# Mutating a minibinder against a GCN5-related N-acetyltransferase

The target is a GCN5-related N-acetyltransferase from Bacteroidota.

Target sequence: MEIKTLEGVDKKSILQAFNHAFSDYFISFKLTEEQLSAKMLADKIDLDLSVGVFDNGKLIAFILHGYDSIDHKKIVYNGGTGVIPEKRGSGLTKQMYRFILPVLVEKGIDTLLLEVITKNIPAIASYKKSGFKIKRELSCYKGYVEISKTTEHIEIKPLQHYNWPLMESFWEVSPTWQNSKNVLTALKDTNISLGAFIENQFVGYLIFNPVSQRIHQIAVNKDHRKKGIASALILRLNEKYGNTLSVINVDKKSKAINAFFNQIGLENHLEQVEMELELNKNHSDQG

Starting binder sequence: MIDISDLTPEEYSALYNSLEDKMEFLSKLHEEVDDGETKEKIEYQLDIIEFMIQKLELFYPHSER

This is the structural model for those sequences.
Amino acid sequence: MEIKTLEGVDKKSILQAFNHAFSDYFISFKLTEEQLSAKMLADKIDLDLSVGVFDNGKLIAFILHGYDSIDHKKIVYNGGTGVIPEKRGSGLTKQMYRFILPVLVEKGIDTLLLEVITKNIPAIASYKKSGFKIKRELSCYKGYVEISKTTEHIEIKPLQHYNWPLMESFWEVSPTWQNSKNVLTALKDTNISLGAFIENQFVGYLIFNPVSQRIHQIAVNKDHRKKGIASALILRLNEKYGNTLSVINVDKKSKAINAFFNQIGLENHLEQVEMELELNKNHSDQG
Amino acid sequence: MIDISDLTPEEYSALYNSLEDKMEFLSKLHEEVDDGETKEKIEYQLDIIEFMIQKLELFYPHSER
């Protein structure tokens, strides 16, 4: 067996390994090539920073790593780990990390980041043994929304361009990986983006994926809160895409947005933790 | 073979809840078992279930069309 980066590995090989790794559960989950491409784009997967195990040229285990630079920090994100059923219990995940971590350090990666479901206690314990620590607690929501009409005159129209400095001024906390501005800029053409205006002033927005029914971001100008702007955005979305929504990986410290999701009828169905491994703790940082 | 995108909202919820229930059960069983080989098998199943839940999070079905 050979362990190497996924540099130059074709998508069909990755697709076969991905689908094979999960083929023996109760219900088979298969991605199409298009769905895998969309996932790789959304997670910002970099195959040069990803790792696989090959047995006679066949990919049998993998870690797909995303890459981004945020606030002058080089961050790698675990976008998916899999081992084909025939090789389970062989310690391949540990071997892949043993191989790739030195590679990430040599490339100057500062941090390895992942999310893990809070109920998966053994996985959290395993990541802690590897030096990961919990960075933040995350809530996920889904369900049917019930929204009262607003009394304000709020104009909702497509948001054609992202003015991130202005949009970021609406944030309470920084978004998580899949909801980050660099991810959403890359996905702009496949997402639905709506802006909210009062007397021609930009006062709120949302960014929505109609395939997953996911709100990636929804934010309101801090001076215009409690005027029904978030509700007006979702009502406009419901007119075309229905009233089922999901939201993932909302920082639990953001009290206003978590309260809003509960208020509109979404269920807090899943809790995750964002975990972080510092790869370069003694790195001299000018920022 | 079931394509996730073909699930109704009711089927999606039933599958999702079954995976979460299994994860909770296996996490409790893992704590109760002392045999290292059995613990490792449970850990692998938990990794699969975690990945499946994360795949479901990518594809939430539309309400009625």

Every structure and every verdict on binding here is computed, not measured.

## P9Q + S13Q

Does P9Q + S13Q raise, lower or preserve predicted binding? It roughly preserves it. In the binder's first helix, Pro9 grazes target Tyr144, while Gln9 grazes target Thr244. Ser13 brushes target Lys142, and Gln13 finds no lasting partner. These positions seem peripheral, and the starting design remains the parent sequence.

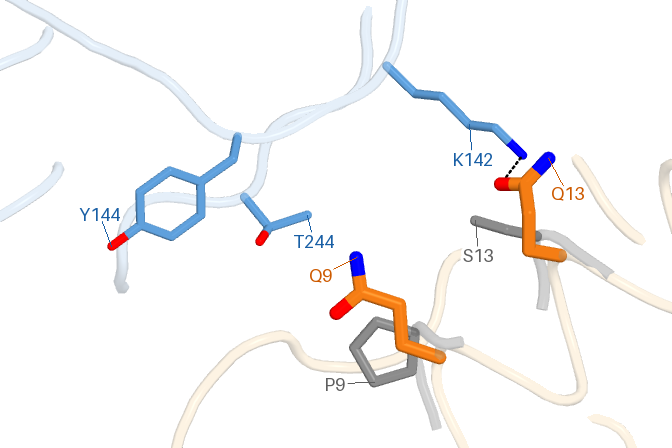
P9Q + S13Q near target Lys142, Tyr144 and Thr244, with old side chains gray, new ones orange and target residues blue. Dashes in these pictures mark polar contacts in a single prediction; a bond that most other predictions lack is treated as absent in the text.

## Y16K + F51Y

Might Y16K + F51Y make this a weaker binder? Yes, it is predicted to be weaker. Binder Tyr16 had packed against and hydrogen-bonded to target His269, while Phe51 lay against target Phe18 and Phe22. The mutant cannot be placed reliably on the target, so no new contacts tell us which mutation does the harm. Neither is kept.

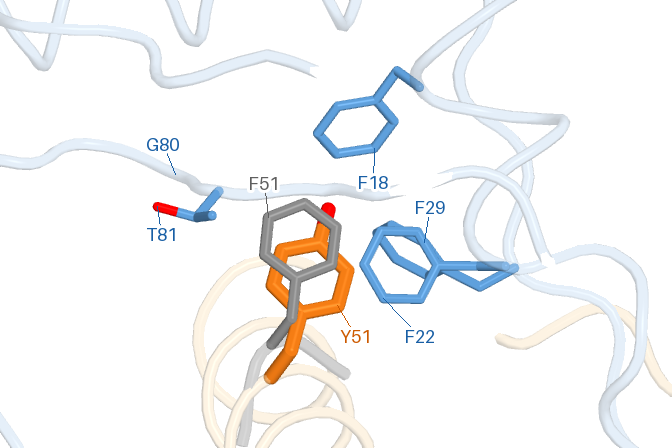
F51Y with target Phe18, Phe22, Phe29, Gly80 and Thr81.

## K55W + P61H

Is the K55W + P61H mutant expected to bind worse? No, better. Binder Lys55 lay against target Phe29 and hydrogen-bonded to its backbone; Trp55 gives up that bond but covers Phe29 and Leu31. Binder Pro61 had no stable partner, whereas His61 rests on target Val211 and Ser212 and bonds to the Val211 backbone.

Binder Gln54 also picks up target Ile117 and Gln272, although Met1 and Tyr60 lose contacts. Extra nonpolar burial or the new loop contact could explain the gain, and both mutations enter the parent sequence.

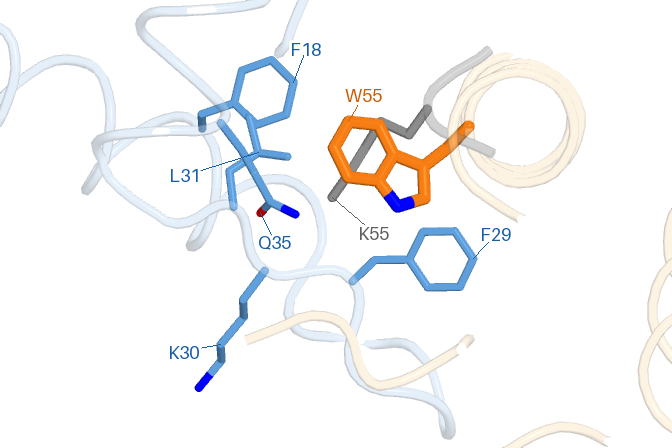
K55W with target Phe18, Phe29, Leu31 and Gln35.

## E50F + H62N

Will E50F + H62N raise, lower or preserve modelled binding? It lowers it sharply. Binder Glu50 had fitted against target Val116 and Ile117, hydrogen-bonding to the Ile117 backbone and to Asn120. His62 had rested on target Tyr144 and Thr244.

No trustworthy arrangement emerges for the mutant. A phenyl ring cannot make glutamate's hydrogen bonds, which is a plausible cause, though H62N may contribute. The parent sequence stands.

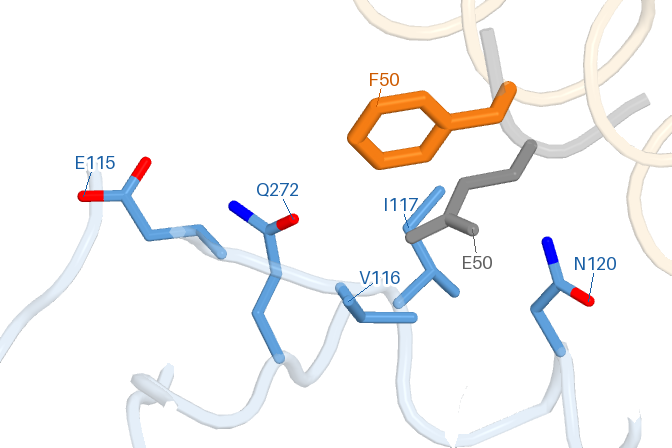
E50F with target Val116, Ile117 and Asn120.

## I2F + I48A

Would I2F + I48A give a weaker binder? Not weaker, just about equivalent in the prediction. Binder Ile2 skimmed target Ser28, and Phe2 settles on target Ile27. Ala48 still reaches target Phe22 and Tyr25, as Ile48 did, suggesting that bulk is unnecessary there. Neither mutation is carried forward.

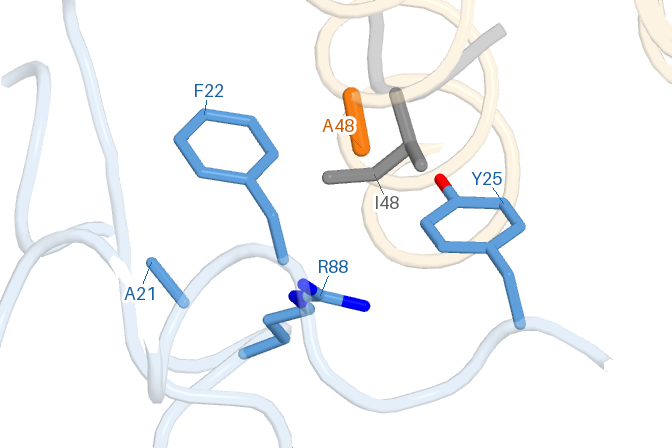
I48A with target Ala21, Phe22, Tyr25 and Arg88.

## D3E + F51K

Should we expect D3E + F51K to bind worse? No, about equally. Binder Glu3 loses the faint touch that Asp3 made with target Ser28. Lys51 gives up Phe51's contact with target Phe18, but stays against Phe22 and hydrogen-bonds to the Thr81 backbone. Lysine's long hydrocarbon stem may partly stand in for the ring while its tip finds a polar partner. The parent sequence is unchanged.

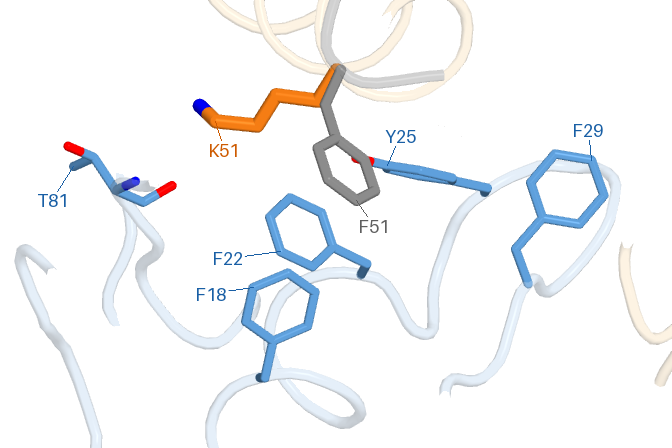
F51K with target Phe18, Phe22 and Thr81.

## S27M + E57S

Does computed binding rise, fall or hold with S27M + E57S? It falls. Binder Ser27 hydrogen-bonded to the backbone of target Lys119 and touched Ile121; Met27 merely leans on Lys119. Binder Glu57 lay against target Ile248 and His269, bonding to the histidine, while the shorter Ser57 hardly reaches His269 or Leu270. Each mutation removes hydrogen bonding, so either could be responsible, and both are dropped.

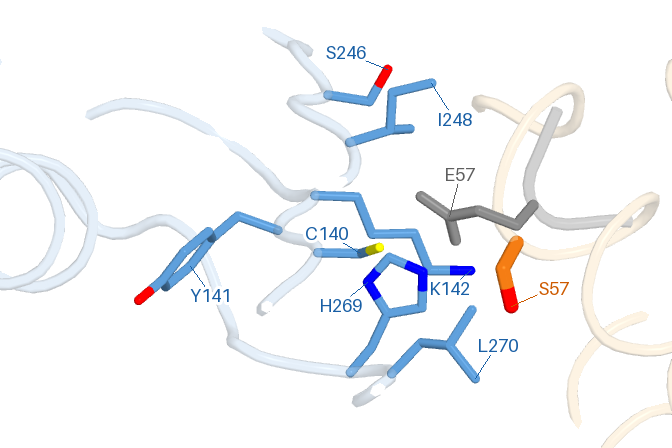
E57S with target Ile248, His269 and Leu270.

## D47M + L58E

Could D47M + L58E weaken the binder? In fact, it is predicted to be stronger. Binder Asp47 grazed target Asn120 and Ala123, and Met47 grazes only Asn120. Leu58 made a backbone hydrogen bond to target Arg214, whereas Glu58 just brushes Arg214 and Gln178. These contacts do not explain the improvement. Both mutations join the parent sequence.

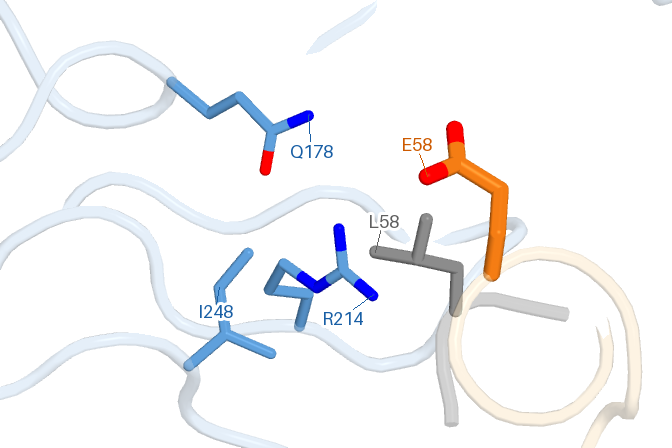
L58E with target Gln178, Arg214 and Ile248.

## L46M + I48L

Is predicted binding raised, lowered or preserved by L46M + I48L? It is lowered. Binder Met46 keeps Leu46's contact with target Pro122 and adds Asn120. Leu48 stays on target Tyr25 but trades Arg88 for Phe22.

Over on the first helix, Met23 loses target Ile117 and Lys119, and Tyr16 loses its bond to the target's His269 backbone. Local gains may come at the expense of the neighboring helix's fit. The mutant is set aside.

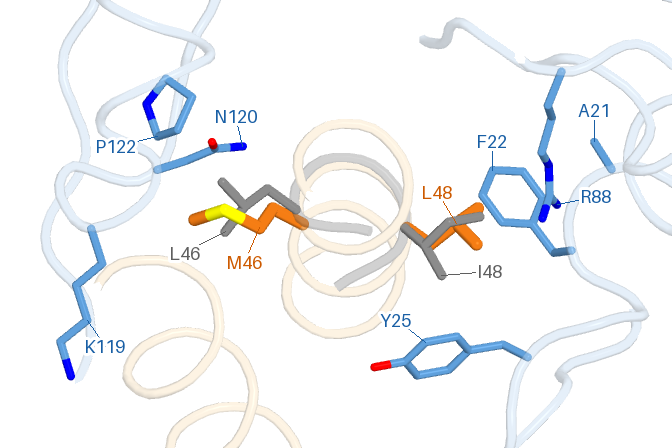
L46M + I48L with target Phe22, Tyr25, Arg88, Asn120 and Pro122.

## Q45M + H61W

Does Q45M + H61W make for a weaker binder? No, the two are modelled as roughly equivalent. Binder position 45 has no persistent contact as either glutamine or methionine. Trp61 keeps His61's contact with target Ser212 but loses the packing and hydrogen bond at Val211. Gains and losses elsewhere may balance out, and the parent sequence stays.

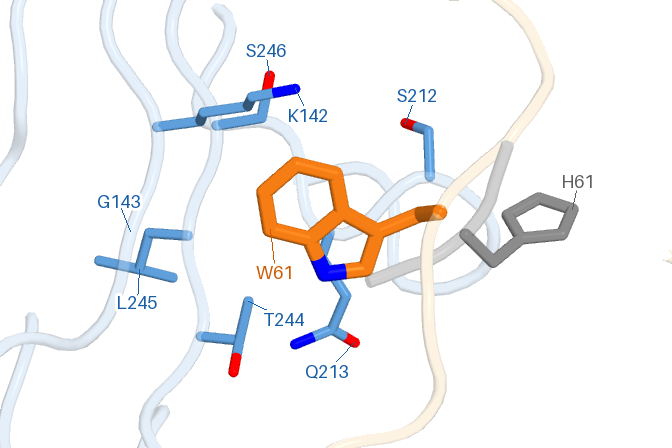
H61W with target Ser212, Gln213 and Thr244.

## I4F + Y16F

Is I4F + Y16F going to bind worse? No, the prediction is better. Binder Ile4 only skirted target Ser28 and Phe29, while Phe4 packs against Phe29. Phe16 exchanges Tyr16's hydrogen bond to the target's His269 backbone for packing on His269 and Leu270. Both rings plausibly bury more nonpolar surface, though their contributions cannot be separated. Both pass into the parent sequence.

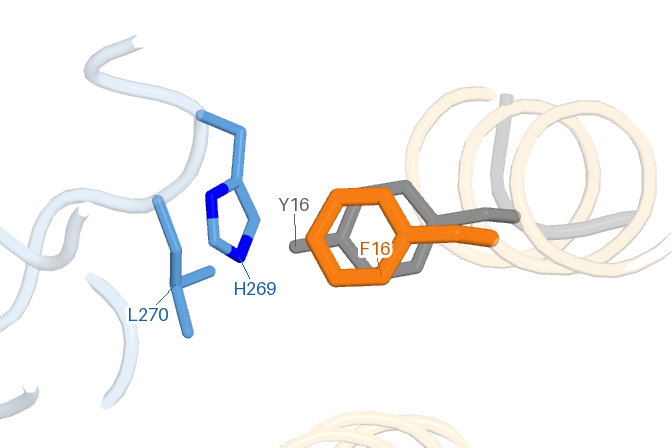
Y16F with target His269 and Leu270.

## K41D + E50Q

Will K41D + E50Q raise, lower or preserve computed binding? It raises it. Binder Lys41 had no regular partner, but Asp41 forms a salt bridge with target Arg88. Gln50 retains Glu50's packing on target Val116 and Ile117 and its hydrogen bonds to the Ile117 backbone and Asn120.

The new charge pair is an attractive explanation, but removing the charge at position 50 might also make it easier to bury. Both mutations are carried forward.

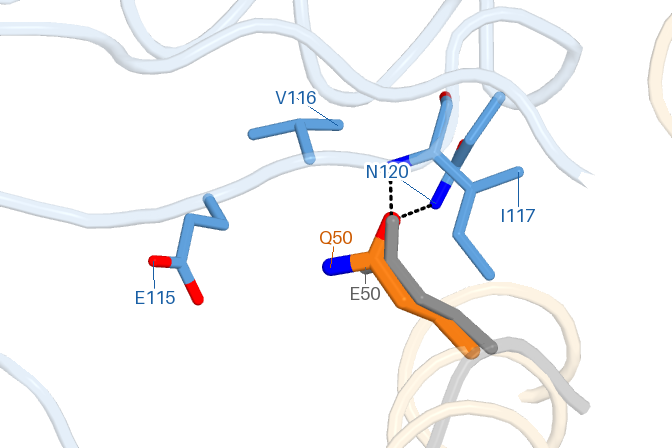
E50Q with target Glu115, Val116, Ile117 and Asn120.

## D3E + H62F

Might D3E + H62F leave the binder weaker? Not weaker; predicted binding is much the same. Binder position 3 stays at the fringe, brushing target Lys30 and Thr32 instead of Thr32 and Gln35. Phe62 rests on target Lys142 and Thr244 as His62 did, and adds Gly143. Either ring seems acceptable, and the parent sequence is retained.

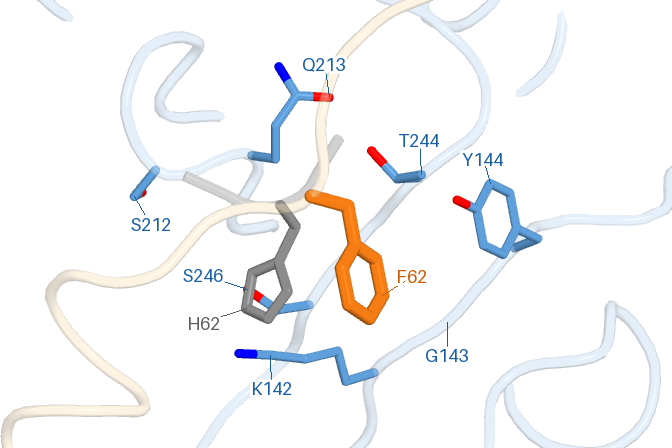
H62F with target Lys142, Gly143 and Thr244.

## S5N + V33T

Would the S5N + V33T mutant be expected to bind worse? No, about equally. Binder Asn5, like Ser5, only grazes target Gln35, and neither Val33 nor Thr33 holds a contact. These loop positions appear to contribute little, and neither mutation is adopted.

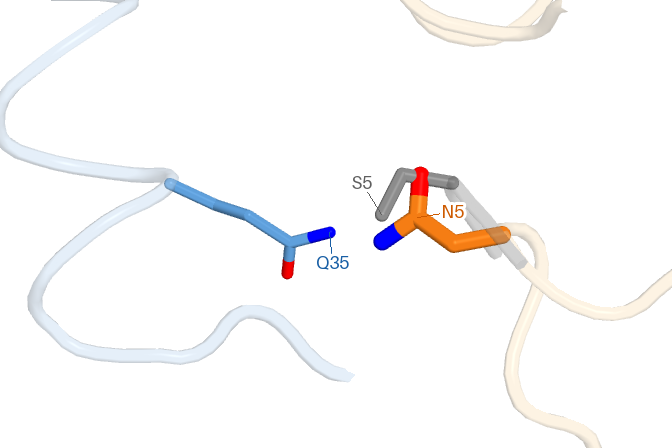
S5N with target Gln35.

## F4V + Q50V

Does F4V + Q50V raise, lower or preserve modelled binding? It lowers it. Binder Val4 touches target Ile27 and Phe29, where Phe4 covered Phe29 and Leu31. Val50 still meets target Ile117 but loses Val116 and the hydrogen bonds that Gln50 made. As with E50F, this suggests that position 50 needs a polar tip, though again a second mutation could share the blame. The parent sequence stands.

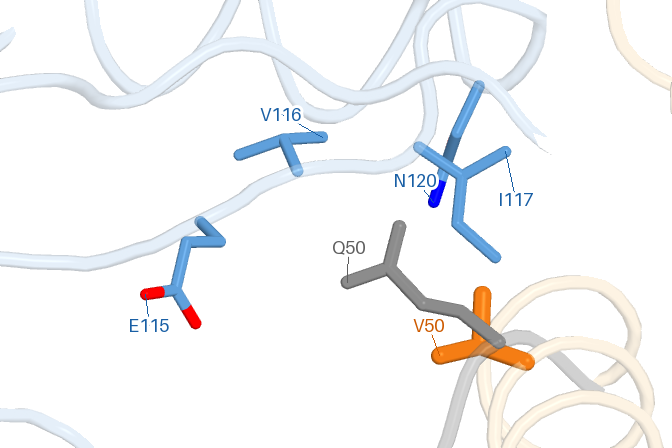
Q50V with target Glu115, Val116, Ile117 and Asn120.

## What the target wants from a binder

The best design carries I4F + Y16F + K41D + D47M + E50Q + K55W + L58E + P61H. It is predicted to bind far better than the start, with a confidently modelled interface.

Final binder sequence: MIDFSDLTPEEYSALFNSLEDKMEFLSKLHEEVDDGETKEDIEYQLMIIQFMIQWLEEFYHHSER

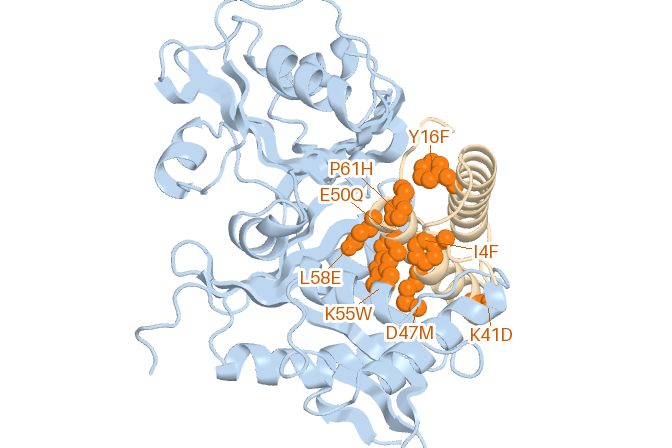
The final complex, with the target pale blue, the binder pale orange and side chains that differ from the start as orange spheres.

The predictions favor generous nonpolar cover for target Phe18, Phe22, Tyr25, Phe29 and Leu31. Binder Phe4 and Trp55 supply it alongside Ile48, Phe51 and Met52, although mutants carrying Ala48 or Lys51 fare about as well as their parent sequence. Binder Phe16 covers target His269 and Leu270, and Met47 ends up against target Thr81 and Val83.

They also favor well-placed polar groups: glutamine at binder position 50 for the target's Ile117 backbone and Asn120, serine at 27 for its Lys119 backbone, and glutamate at 57 for its His269. Acidic binder residues meet the target's positive charges, with Asp41 at Arg88, Glu20 and Glu24 at Lys119, and Glu58 at Lys39, despite the nearby target Asp43. Rings at binder positions 61 and 62 appear exchangeable, and the changes tried at 3, 5, 9, 13, 33 and 45 seem to matter little.

The predictions disfavor mutants that strip hydrogen bonding from binder positions 27, 50 and 57, along with Y16K + F51Y and the seemingly conservative L46M + I48L. Because mutations come in pairs throughout, each preference at a single position remains an inference.